# Designing a nanobody against a Streptomyces WXG100 protein

The target is a WXG100 family type VII secretion target from Streptomyces.

Target sequence: MNGQKSSVASTRSGIAALEQAFSGIMRIRNDVNSTQHTLGSGYQGSDGGGFQKLLTAWDEQVDVILRNLDSMVDTLNQTMAKHNEQQGSTNQDIDSAFSRSEAAFKAITG

Starting nanobody, numbered sequentially rather than by an antibody scheme: DVQLQASGGGSVQAGGSLRLSCVASQNIFSIDFLGWYRQVPGSQRERVALITFSGPDYAGSVEGRFTISRDNAKNSIYLQMNNLKPEDSAVYYCRARDDSIYWGQGTQVTVSS

This is the structural model for those sequences.
Amino acid sequence: MNGQKSSVASTRSGIAALEQAFSGIMRIRNDVNSTQHTLGSGYQGSDGGGFQKLLTAWDEQVDVILRNLDSMVDTLNQTMAKHNEQQGSTNQDIDSAFSRSEAAFKAITG
Amino acid sequence: DVQLQASGGGSVQAGGSLRLSCVASQNIFSIDFLGWYRQVPGSQRERVALITFSGPDYAGSVEGRFTISRDNAKNSIYLQMNNLKPEDSAVYYCRARDDSIYWGQGTQVTVSS
């Protein structure tokens, strides 16, 4: 009982944390994209479009993080809904998504 | 509260094409994550195609053969499936995500060899 109940509760808490992370990152993405739209309409700096390229590259990495968070939530929700032997596959999918998200996050923060 | 209605499934010979449609009950203009997923009985559902503001992304198994698109004026997303293979047989679901996740009902795709 304690082991099984603890695992379900930990999984539900993990889902909630991942959803909060998704929403927070999405909010930041929207703020940056709004700024990019404003600058794109009037910005012609001497960098030959380098700033625009940087924002586009940043957005691509953020998209990778969001896609991985979304995938992890989907996997965990499927595990909780099915009540069966997906435990091994779920752990592997989560580990892979974390590794990809960490790489993308490091590329952004540098 | 977004309801999604998927359609366009059916039976087709290998090498054929199908176009899936998914109509939303509300405006999808602001929804960044729109996608198609598929599931074979006994397996986990897999993401087939996703379209975000950064553009489309595809599972490796369908890249070059499937194309996802969106039409905000019609509140619809589409999946054009070309050069279909028997392993593409599955129930296909459309999905939208903002703060919540919304799933369409499945539409069956069956590809005969």
């Amino acid at each position: 009982m304690n082991g099984q109940k603890s695992s379900v509760a930990s999984t539900r808490s993990g889902i909630a944390a991942l959803e909060q992370a998704f929403s927070g990152i999405m909010r930041i993405r929207n703020d940056v994209n709004s700024t990019q739209h404003t600058l794109g309409s009037g910005y012609q700096g001497s960098d030959g479009g380098g700033f625009q390229k940087l924002l586009t590259a940043w957005d691509e990495q953020v998209d990778v993080i969001l896609r991985n968070l979304d995938s992890m939530v989907d996997t965990l929700n499927q595990t909780m809904a099915k009540h069966n032997e997906q435990q091994g596959s779920t752990n592997q999918d989560i580990d892979s998504a974390f590794s990809r998200s960490e790489a993308a996050f490091k590329a952004i923060t540098g | 509260d977004v309801q999604l209605q998927a359609s366009g499934g059916g039976s087709v010979q290998a090498g054929g094409s199908l176009r899936l449609s998914c109509v939303a009950s509300q405006n999808i203009f602001s929804i960044d994550f729109l996608g198609w997923y598929r599931q074979v009985p006994g397996s986990q559902r897999e993401r087939v195609a996703l379209i975000t503001f950064s553009g489309p992304d595809y599972a490796g198994s369908v890249e070059g053969r499937f194309t996802i698109s969106r039409d905000n004026a019609k509140n619809s997303i589409y999946l054009q499936m070309n050069n279909l293979k028997p392993e593409d047989s599955a129930v296909y679901y459309c999905r939208a995500r903002d703060d919540s996740i919304y799933w369409g009902q499945g539409t069956q795709v069956t590809v005969s060899s």

All structures and effects on binding described here are predicted by computation, and none has been measured.

## Variant 1

In the binder's CDR2, Thr52 hydrogen-bonds to target Asp63, and Ser54 rests against it. Would swapping the starting design for the Thr52Ser + Ser54Gly variant improve our hit?

Prediction: No, a setback, and the starting design remains the running best. No reliable pose emerges. Trimming both side chains may loosen the fit around target Asp63.

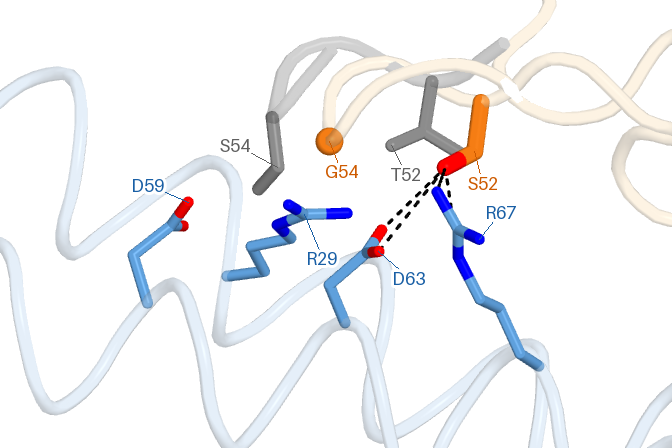
Thr52Ser + Ser54Gly, with old side chains gray, new ones orange, and target residues, including Asp63 and Arg67, blue. The close-ups each come from a single predicted structure, whose polar contacts are dashed; the text goes by what most predictions agree on, which may be fewer bonds.

## Variant 2

Binder Phe33, in CDR1, nestles among target Phe22, Met26, Leu66, Arg67 and Asp70. In CDR3, Arg97 forms salt bridges with target Glu19 and Asp70 and leans on Phe22. How would you characterise the impact of Phe33Leu + Arg97Ala on the bound state?

Prediction: It is strongly destabilised. The variant cannot be placed with confidence, plausibly because aromatic packing and charge pairing disappear together.

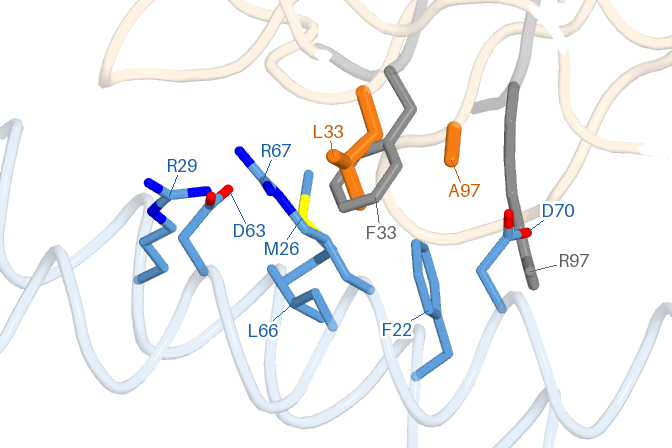
Phe33Leu + Arg97Ala beside target Phe22, Met26, Leu66 and Asp70.

## Variant 3

Binder Phe33 covers the target's hydrophobic patch, Leu50 in CDR2 grazes target Arg67, and Arg95 in CDR3 pairs with target Asp70. Does Phe33Leu + Leu50Tyr + Arg95Ser leave affinity intact?

Prediction: No, expected affinity drops sharply. The new contacts are uncertain. Losing the ring and the salt bridge could be responsible, as could the bulkier tyrosine.

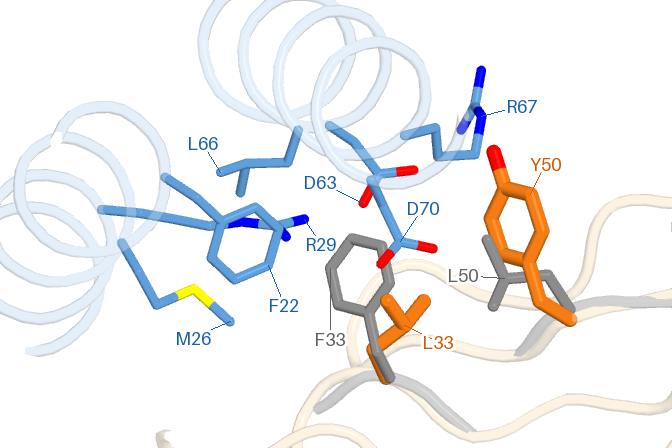
Phe33Leu and Leu50Tyr, overlaid on the earlier pose, near target Phe22, Arg67 and Asp70.

## Variant 4

Binder Phe33 and Arg97 both touch target Phe22, while binder Arg95 and Arg97 converge on target Asp70. Briefly: what does Phe33Leu + Arg95Asn + Arg97Met do to binding?

Prediction: It severely impairs modelled binding, leaving no dependable pose. Methionine is long enough to mimic some of arginine's packing, but neutral replacements probably serve the target's acidic residues poorly.

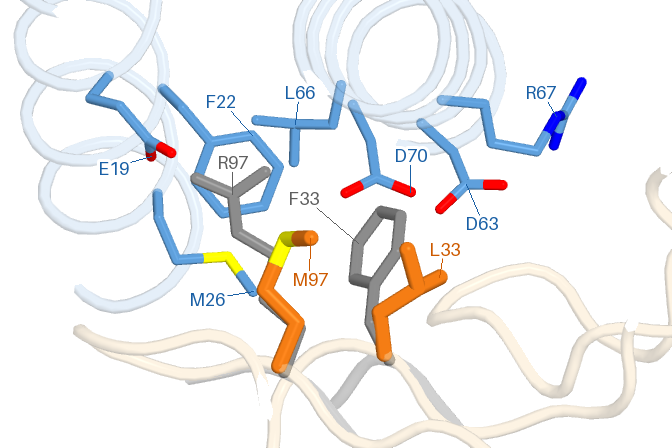
Phe33Leu and Arg97Met, overlaid on the earlier pose, near target Glu19, Phe22 and Asp70.

## Variant 5

Binder Ser54 lies against target Asp63, and Asp99 in CDR3 only brushes target Ser23. Would swapping the running best for Ser54Thr + Asp99Gly improve our hit?

Prediction: Yes, an improvement, and it becomes the running best. Thr54 hydrogen-bonds to target Asp63 and packs against it and Glu60. Gly99 makes no lasting contact, while binder Phe53 gains packing against target Arg29. Threonine's methyl group may add surface and orient the hydroxyl, though removing a negative charge near an acidic target could also help.

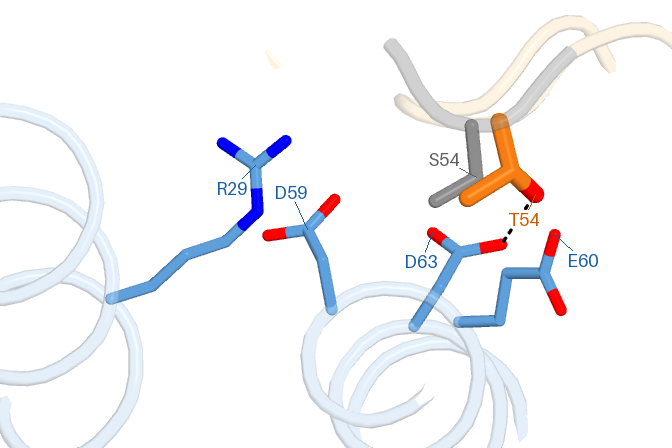
Ser54Thr beside target Asp59, Glu60 and Asp63.

## Variant 6

In CDR2, Thr54 bonds to target Asp63 and Asp57 forms a salt bridge with target Arg67. Ile101 in CDR3 skims target Glu19, Val73 and Asn77. How does Thr54Ile + Asp57Pro + Ile101His affect the bound state?

Prediction: It is greatly destabilised, with no trustworthy pose. Isoleucine lacks threonine's hydroxyl, and proline removes a charge while constraining the backbone, so CDR2 may lose its polar hold.

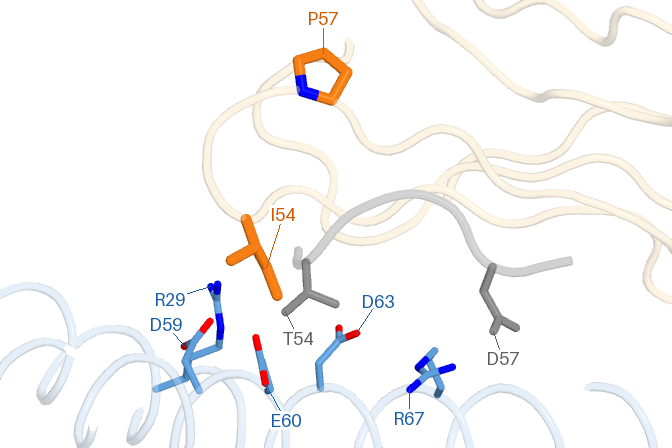
Thr54Ile and Asp57Pro, overlaid on the earlier pose, near target Glu60, Asp63 and Arg67.

## Variant 7

Binder Phe53, in CDR2, touches target Met26, Arg29, Asp63 and Leu66. Ile31 in CDR1 and Gly99 in CDR3 have no steady partners. Does Ile31Asn + Phe53Leu + Gly99Gln leave affinity intact?

Prediction: No, computed affinity actually increases, and these mutations are carried forward. Asn31 packs against target Arg29 and hydrogen-bonds to Asn30. Gln99 lies along target Met26 and Arg27, with a backbone hydrogen bond to Ser23.

The pose shifts, setting Leu53 against target Asp59, Glu60 and Asp63. Binder Thr52 gains a hydrogen bond to target Arg67, and backbone hydrogen bonds link binder Thr54 and Gly55 to target Asp63 and Arg67, respectively. The benefit probably combines newly engaged positions with a better seated CDR2.

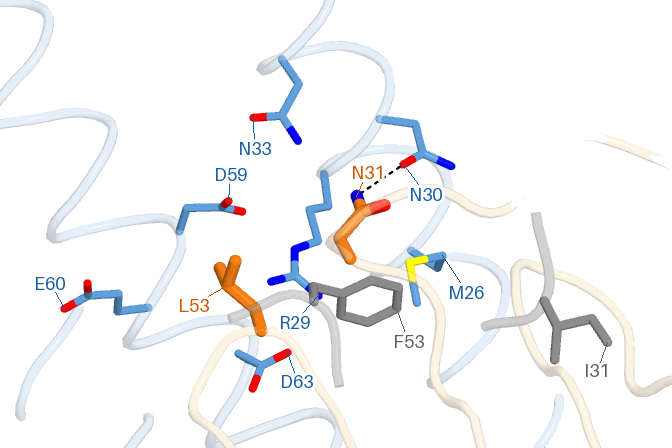
Phe53Leu and Ile31Asn among target Arg29, Asn30, Asp59, Glu60 and Asp63.

## Variant 8

Binder Phe33 contacts target Phe22, Met26, Asp63, Leu66, Arg67 and Asp70, and binder Gly55 has its backbone bond to target Arg67. Briefly: Phe33Leu + Gly55Ala and binding?

Prediction: Modelled binding is badly impaired. Leu33 retains only target Phe22, Leu66 and Asp70, Ala55 scarcely reaches target Arg67, and binder framework residue Arg47 loses its salt bridge to target Asp70. New hydrogen bonds from binder Asn31 and Leu53 do not compensate. Leucine may underfill the patch, and alanine may disturb a turn that suits glycine.

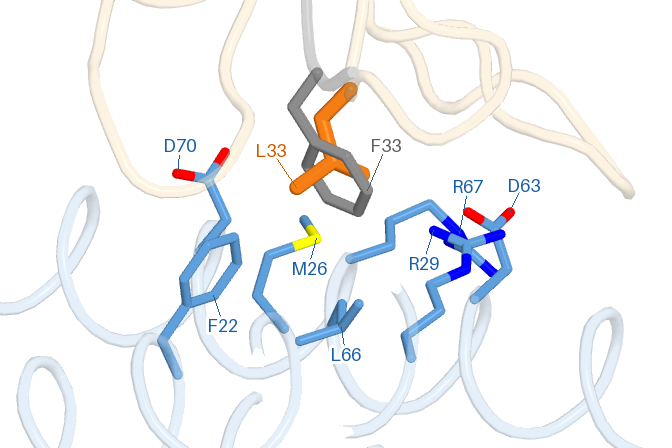
Phe33Leu among target Phe22, Met26, Leu66 and Asp70.

## Variant 9

Binder Thr52 hydrogen-bonds to target Asp63 and Arg67. In CDR3, Arg97 bridges target Glu19 and Asp70, and Asp98 hydrogen-bonds to target Asn30. Would Thr52Trp + Arg97Ile + Asp98Val improve on the running best?

Prediction: No, a major setback, without a convincing pose. These hydrophobic replacements are unlikely to reproduce the polar contacts, and tryptophan may crowd the space that threonine occupies.

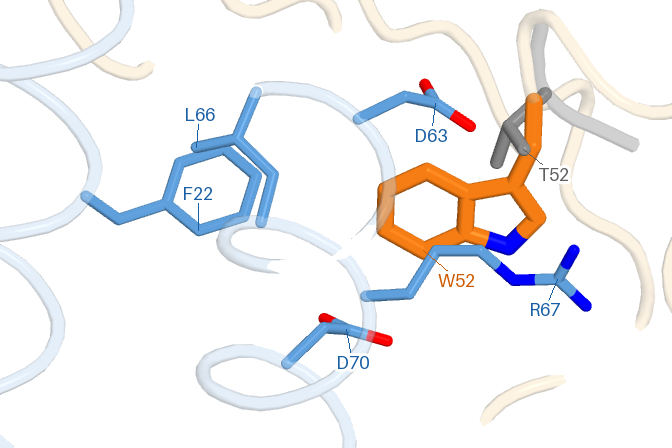
Thr52Trp beside target Asp63, Leu66 and Arg67.

## Variant 10

Binder Arg95 and Arg97 share target Asp70, and the latter also reaches target Glu19 and Phe22. How would you characterise the impact of Arg95Tyr + Arg97Trp on the bound state?

Prediction: It is heavily destabilised, and its geometry is uncertain. With binder Phe33 unchanged, this result points to the arginine pair itself: aromatic bulk seems a poor substitute for positive charge here.

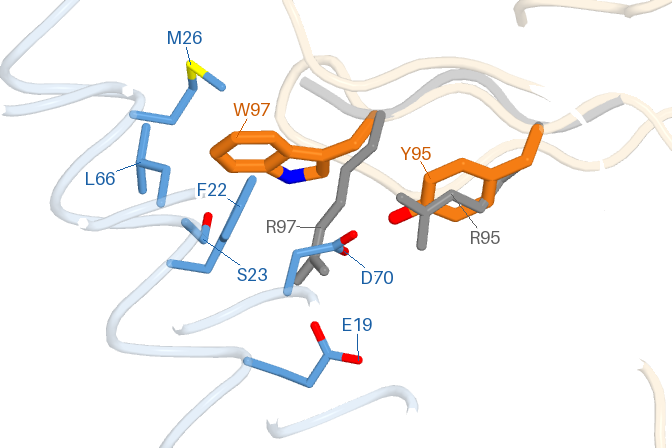
Arg95Tyr + Arg97Trp, overlaid on the earlier pose, near target Glu19, Phe22 and Asp70.

## Variant 11

Binder Thr52 bonds to target Asp63 and Arg67, while binder Leu53 faces the target's acidic Asp59, Glu60 and Asp63. Does Thr52Lys + Leu53Arg leave affinity intact?

Prediction: No, predicted affinity falls steeply. Lys52 does form a salt bridge with target Asp63, but the pose shifts, and Arg53 bonds to target Asn30 close to the like-charged Arg29. Binder Arg47 leaves target Asp70 and approaches Arg67, another positive charge. Repulsion and lost packing at binder Asn31 and Phe33 probably outweigh the gains.

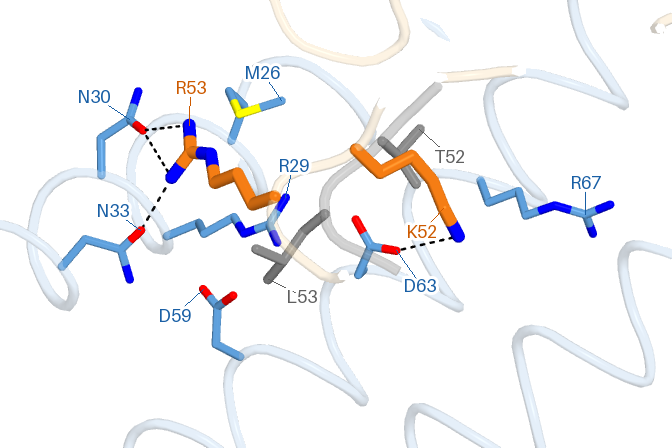
Thr52Lys + Leu53Arg among target Arg29, Asn30, Asp63 and Arg67.

## Variant 12

Binder Phe33 fills the patch around target Phe22 and Leu66, and binder Gln99 meets target Ser23, Met26 and Arg27. Briefly: Phe33Val + Gln99Leu and binding?

Prediction: Computed binding is much weaker, and no clear pose is found. Valine is probably too short to replace the ring, while the effect of Leu99 cannot be separated out.

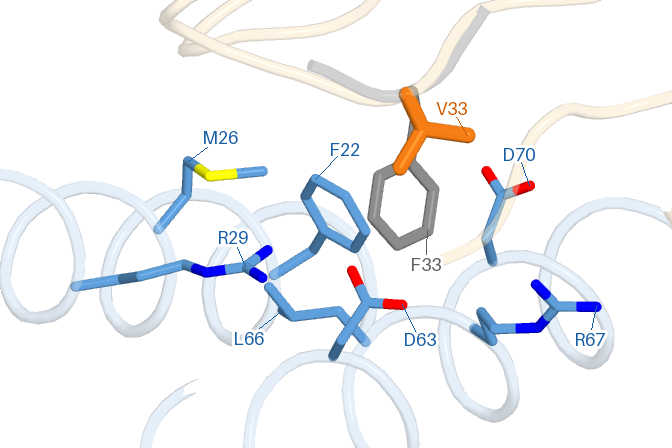
Phe33Val, overlaid on the earlier pose, near target Phe22, Met26 and Leu66.

## Variant 13

In CDR2, Leu53 rests on target Asp59, Glu60 and Asp63, and Pro56 grazes target Arg67. Binder Arg97 pairs with target Glu19 and Asp70. Would swapping the running best for Leu53Ile + Pro56Phe + Arg97Asp improve our hit?

Prediction: No, a large setback. There are no reliable contacts to inspect, but charge reversal is a likely contributor, since Asp97 would face the target's carboxylates.

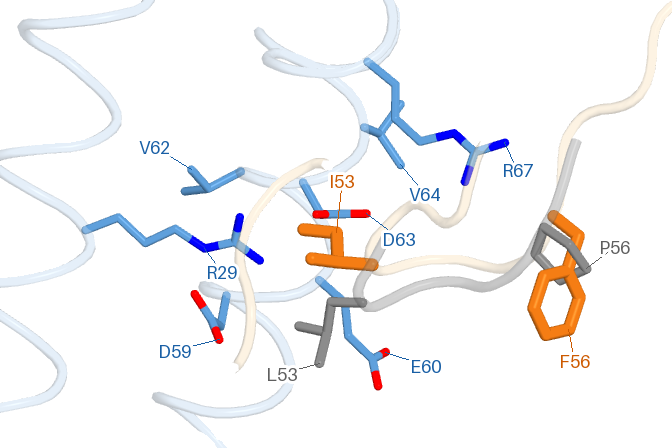
Leu53Ile and Pro56Phe, overlaid on the earlier pose, near target Glu60, Asp63 and Arg67.

## Variant 14

Binder Leu53 covers the acidic stretch around target Glu60, while binder Gln99 runs along target Met26 and Arg27. How does Leu53Gly + Gln99Trp affect the bound state?

Prediction: It is strongly destabilised. Gly53 keeps only a faint contact with target Asp63. Trp99 preserves the backbone bond to target Ser23 and packs against Ser23, Arg27 and Asn30, but misses Met26. Lost packing and a floppier CDR2 may both contribute.

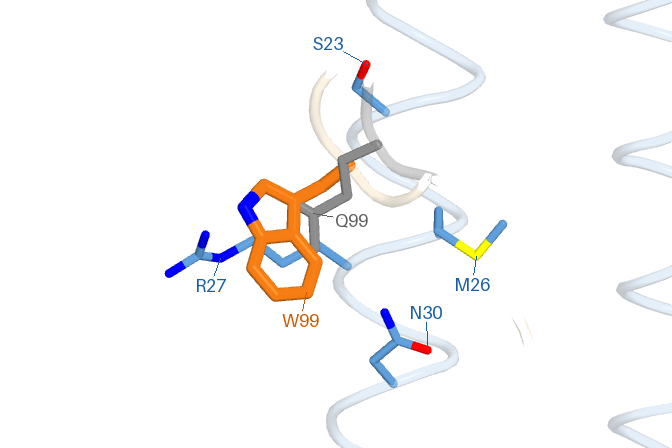
Gln99Trp beside target Ser23, Met26, Arg27 and Asn30.

## Variant 15

Binder Asn31 engages target Arg29 and Asn30, binder Pro56 skims target Arg67, and binder Gln99 touches target Ser23, Met26 and Arg27. Does Asn31Tyr + Pro56Glu + Gln99Arg leave affinity intact?

Prediction: No, expected affinity drops greatly, and the pose is unresolved. Tyrosine may not fit where the small amide does, and Arg99 could be repelled by target Arg27.

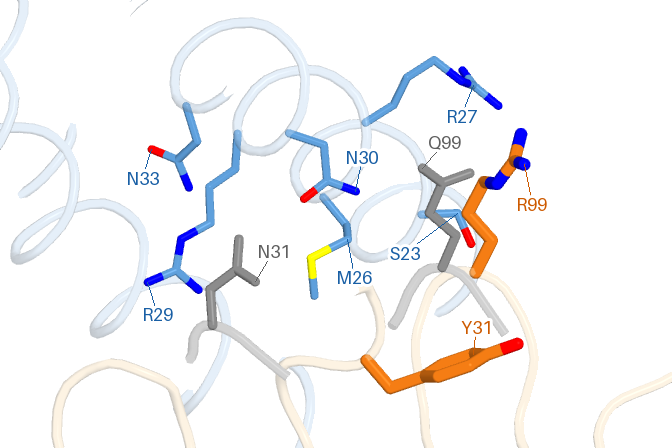
Gln99Arg and Asn31Tyr, overlaid on the earlier pose, near target Arg27, Arg29 and Asn30.

## Variant 16

Binder Asn31 and Asp98 both hydrogen-bond to target Asn30, and the former also leans on target Arg29. Briefly: Asn31Ser + Asp98Glu and binding?

Prediction: Modelled binding is severely impaired. Neither new residue holds a steady contact, and the pose shifts. Binder Phe33 loses target Met26 and binder Gly55 its bond to target Arg67, although binder Leu53 now reaches target Leu66. Even conservative mutations may put polar groups at unsuitable distances.

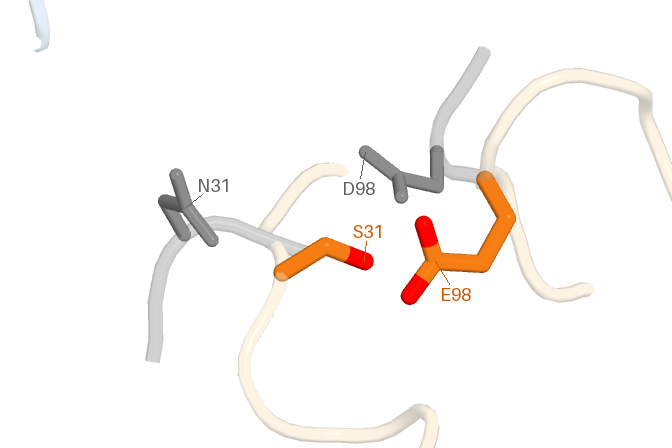
Asn31Ser + Asp98Glu, with the old binder overlaid on the new pose.

## Variant 17

Binder Phe33 occupies the hydrophobic patch, binder Thr54 bonds to target Asp63 and Arg67, and binder Arg95 pairs with target Asp70. Would Phe33His + Thr54Leu + Arg95Met improve on the running best?

Prediction: No, a major setback, with no credible placement. A more polar ring, a missing hydroxyl and a lost charge may weaken all three loops' hold at once.

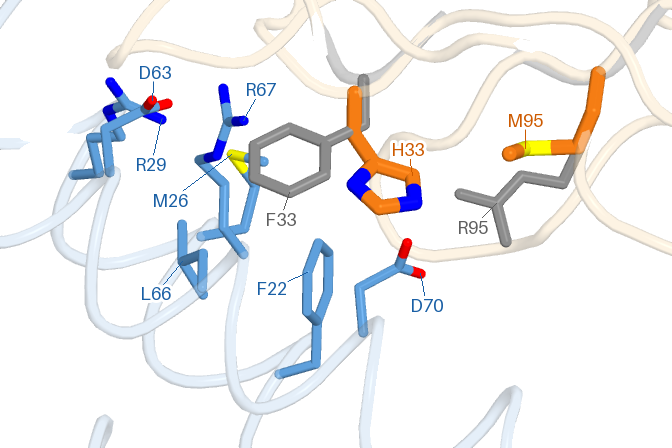
Phe33His and Arg95Met, overlaid on the earlier pose, near target Phe22, Leu66 and Asp70.

## Variant 18

Binder Thr52 hydrogen-bonds to target Asp63 and Arg67, whereas binder Asp57 now only brushes that arginine. How would you characterise the impact of Thr52His + Asp57Trp on the bound state?

Prediction: It is greatly destabilised. The new contacts cannot be assigned, but larger rings may keep CDR2 from lying close to the target helix.

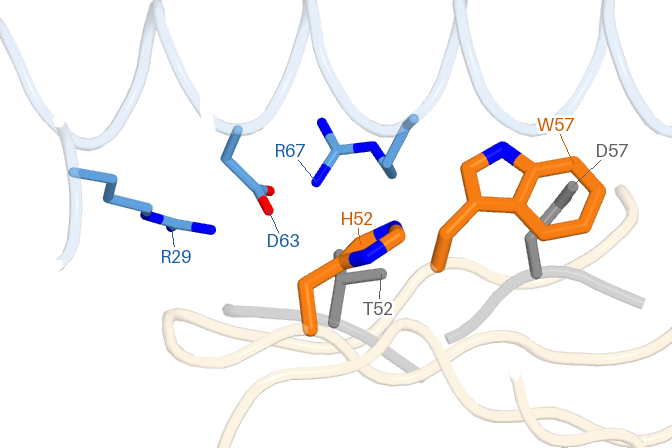
Thr52His + Asp57Trp near target Arg29, Asp63 and Arg67.

## Variant 19

Binder Arg97 bridges target Glu19 and Asp70 while resting on Phe22, and binder Asp98 bonds to target Asn30. Does Arg97Lys + Asp98Asn leave affinity intact?

Prediction: No, computed affinity actually increases, making this the running best. Lys97 preserves arginine's salt bridges and packing. Asn98 keeps the bond to target Asn30 and adds packing against Met26. Binder Gln99 also gains a bond to target Asn30, while binder Leu53 loses its packing against target Asp59 and Asp63. Keeping the positive charge while neutralising its neighbour may help CDR3 settle, though neither mutation is tested alone.

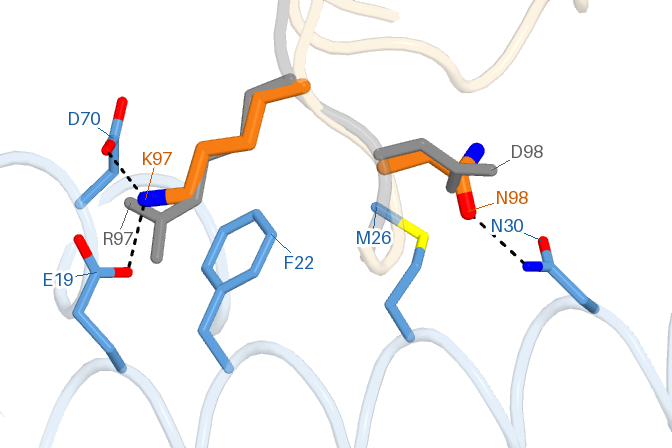
Arg97Lys + Asp98Asn among target Glu19, Phe22, Met26, Asn30 and Asp70.

## What this target wants from a binder

The best design overall is variant 19: DVQLQASGGGSVQAGGSLRLSCVASQNIFSNDFLGWYRQVPGSQRERVALITLTGPDYAGSVEGRFTISRDNAKNSIYLQMNNLKPEDSAVYYCRAKNQSIYWGQGTQVTVSS

It carries Ile31Asn + Phe53Leu + Ser54Thr + Arg97Lys + Asp98Asn + Asp99Gln. Its predicted binding is far better than that of the starting design, with moderate confidence in the modelled interface.

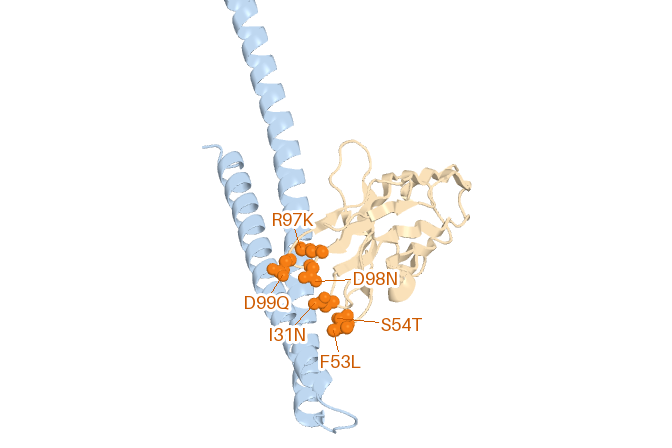
The final complex, with the target pale blue, the binder pale orange, and side chains that differ from the start as orange spheres.

The predictions favor an aromatic centre with positive charge beside it. Binder Phe33 spans the target's helices at Phe22, Met26 and Leu66, while binder Arg95 and a lysine or arginine at 97 meet target Asp70, with position 97 also reaching target Glu19. The binder's framework adds support through Tyr37 and Arg47 at target Asp74, Arg45 at target Gln78, and Gln44 at target Ala81.

Around this centre, they favor closely fitted hydrogen bonds. Compact Thr52, Thr54 and Gly55 in the binder suit target Asp63 and Arg67, and the binder's amides Asn31, Asn98 and Gln99 gather around target Asn30.

Because every variant combines mutations, preferences at single positions remain inferences. With that caution, the predictions argue against shrinking binder Phe33, removing positive charge at 95 or 97, putting bulky side chains at 52, or losing the hydroxyl at 54. They also discourage adding positive residues near target Arg27 or Arg29, even when an acidic patch lies close by.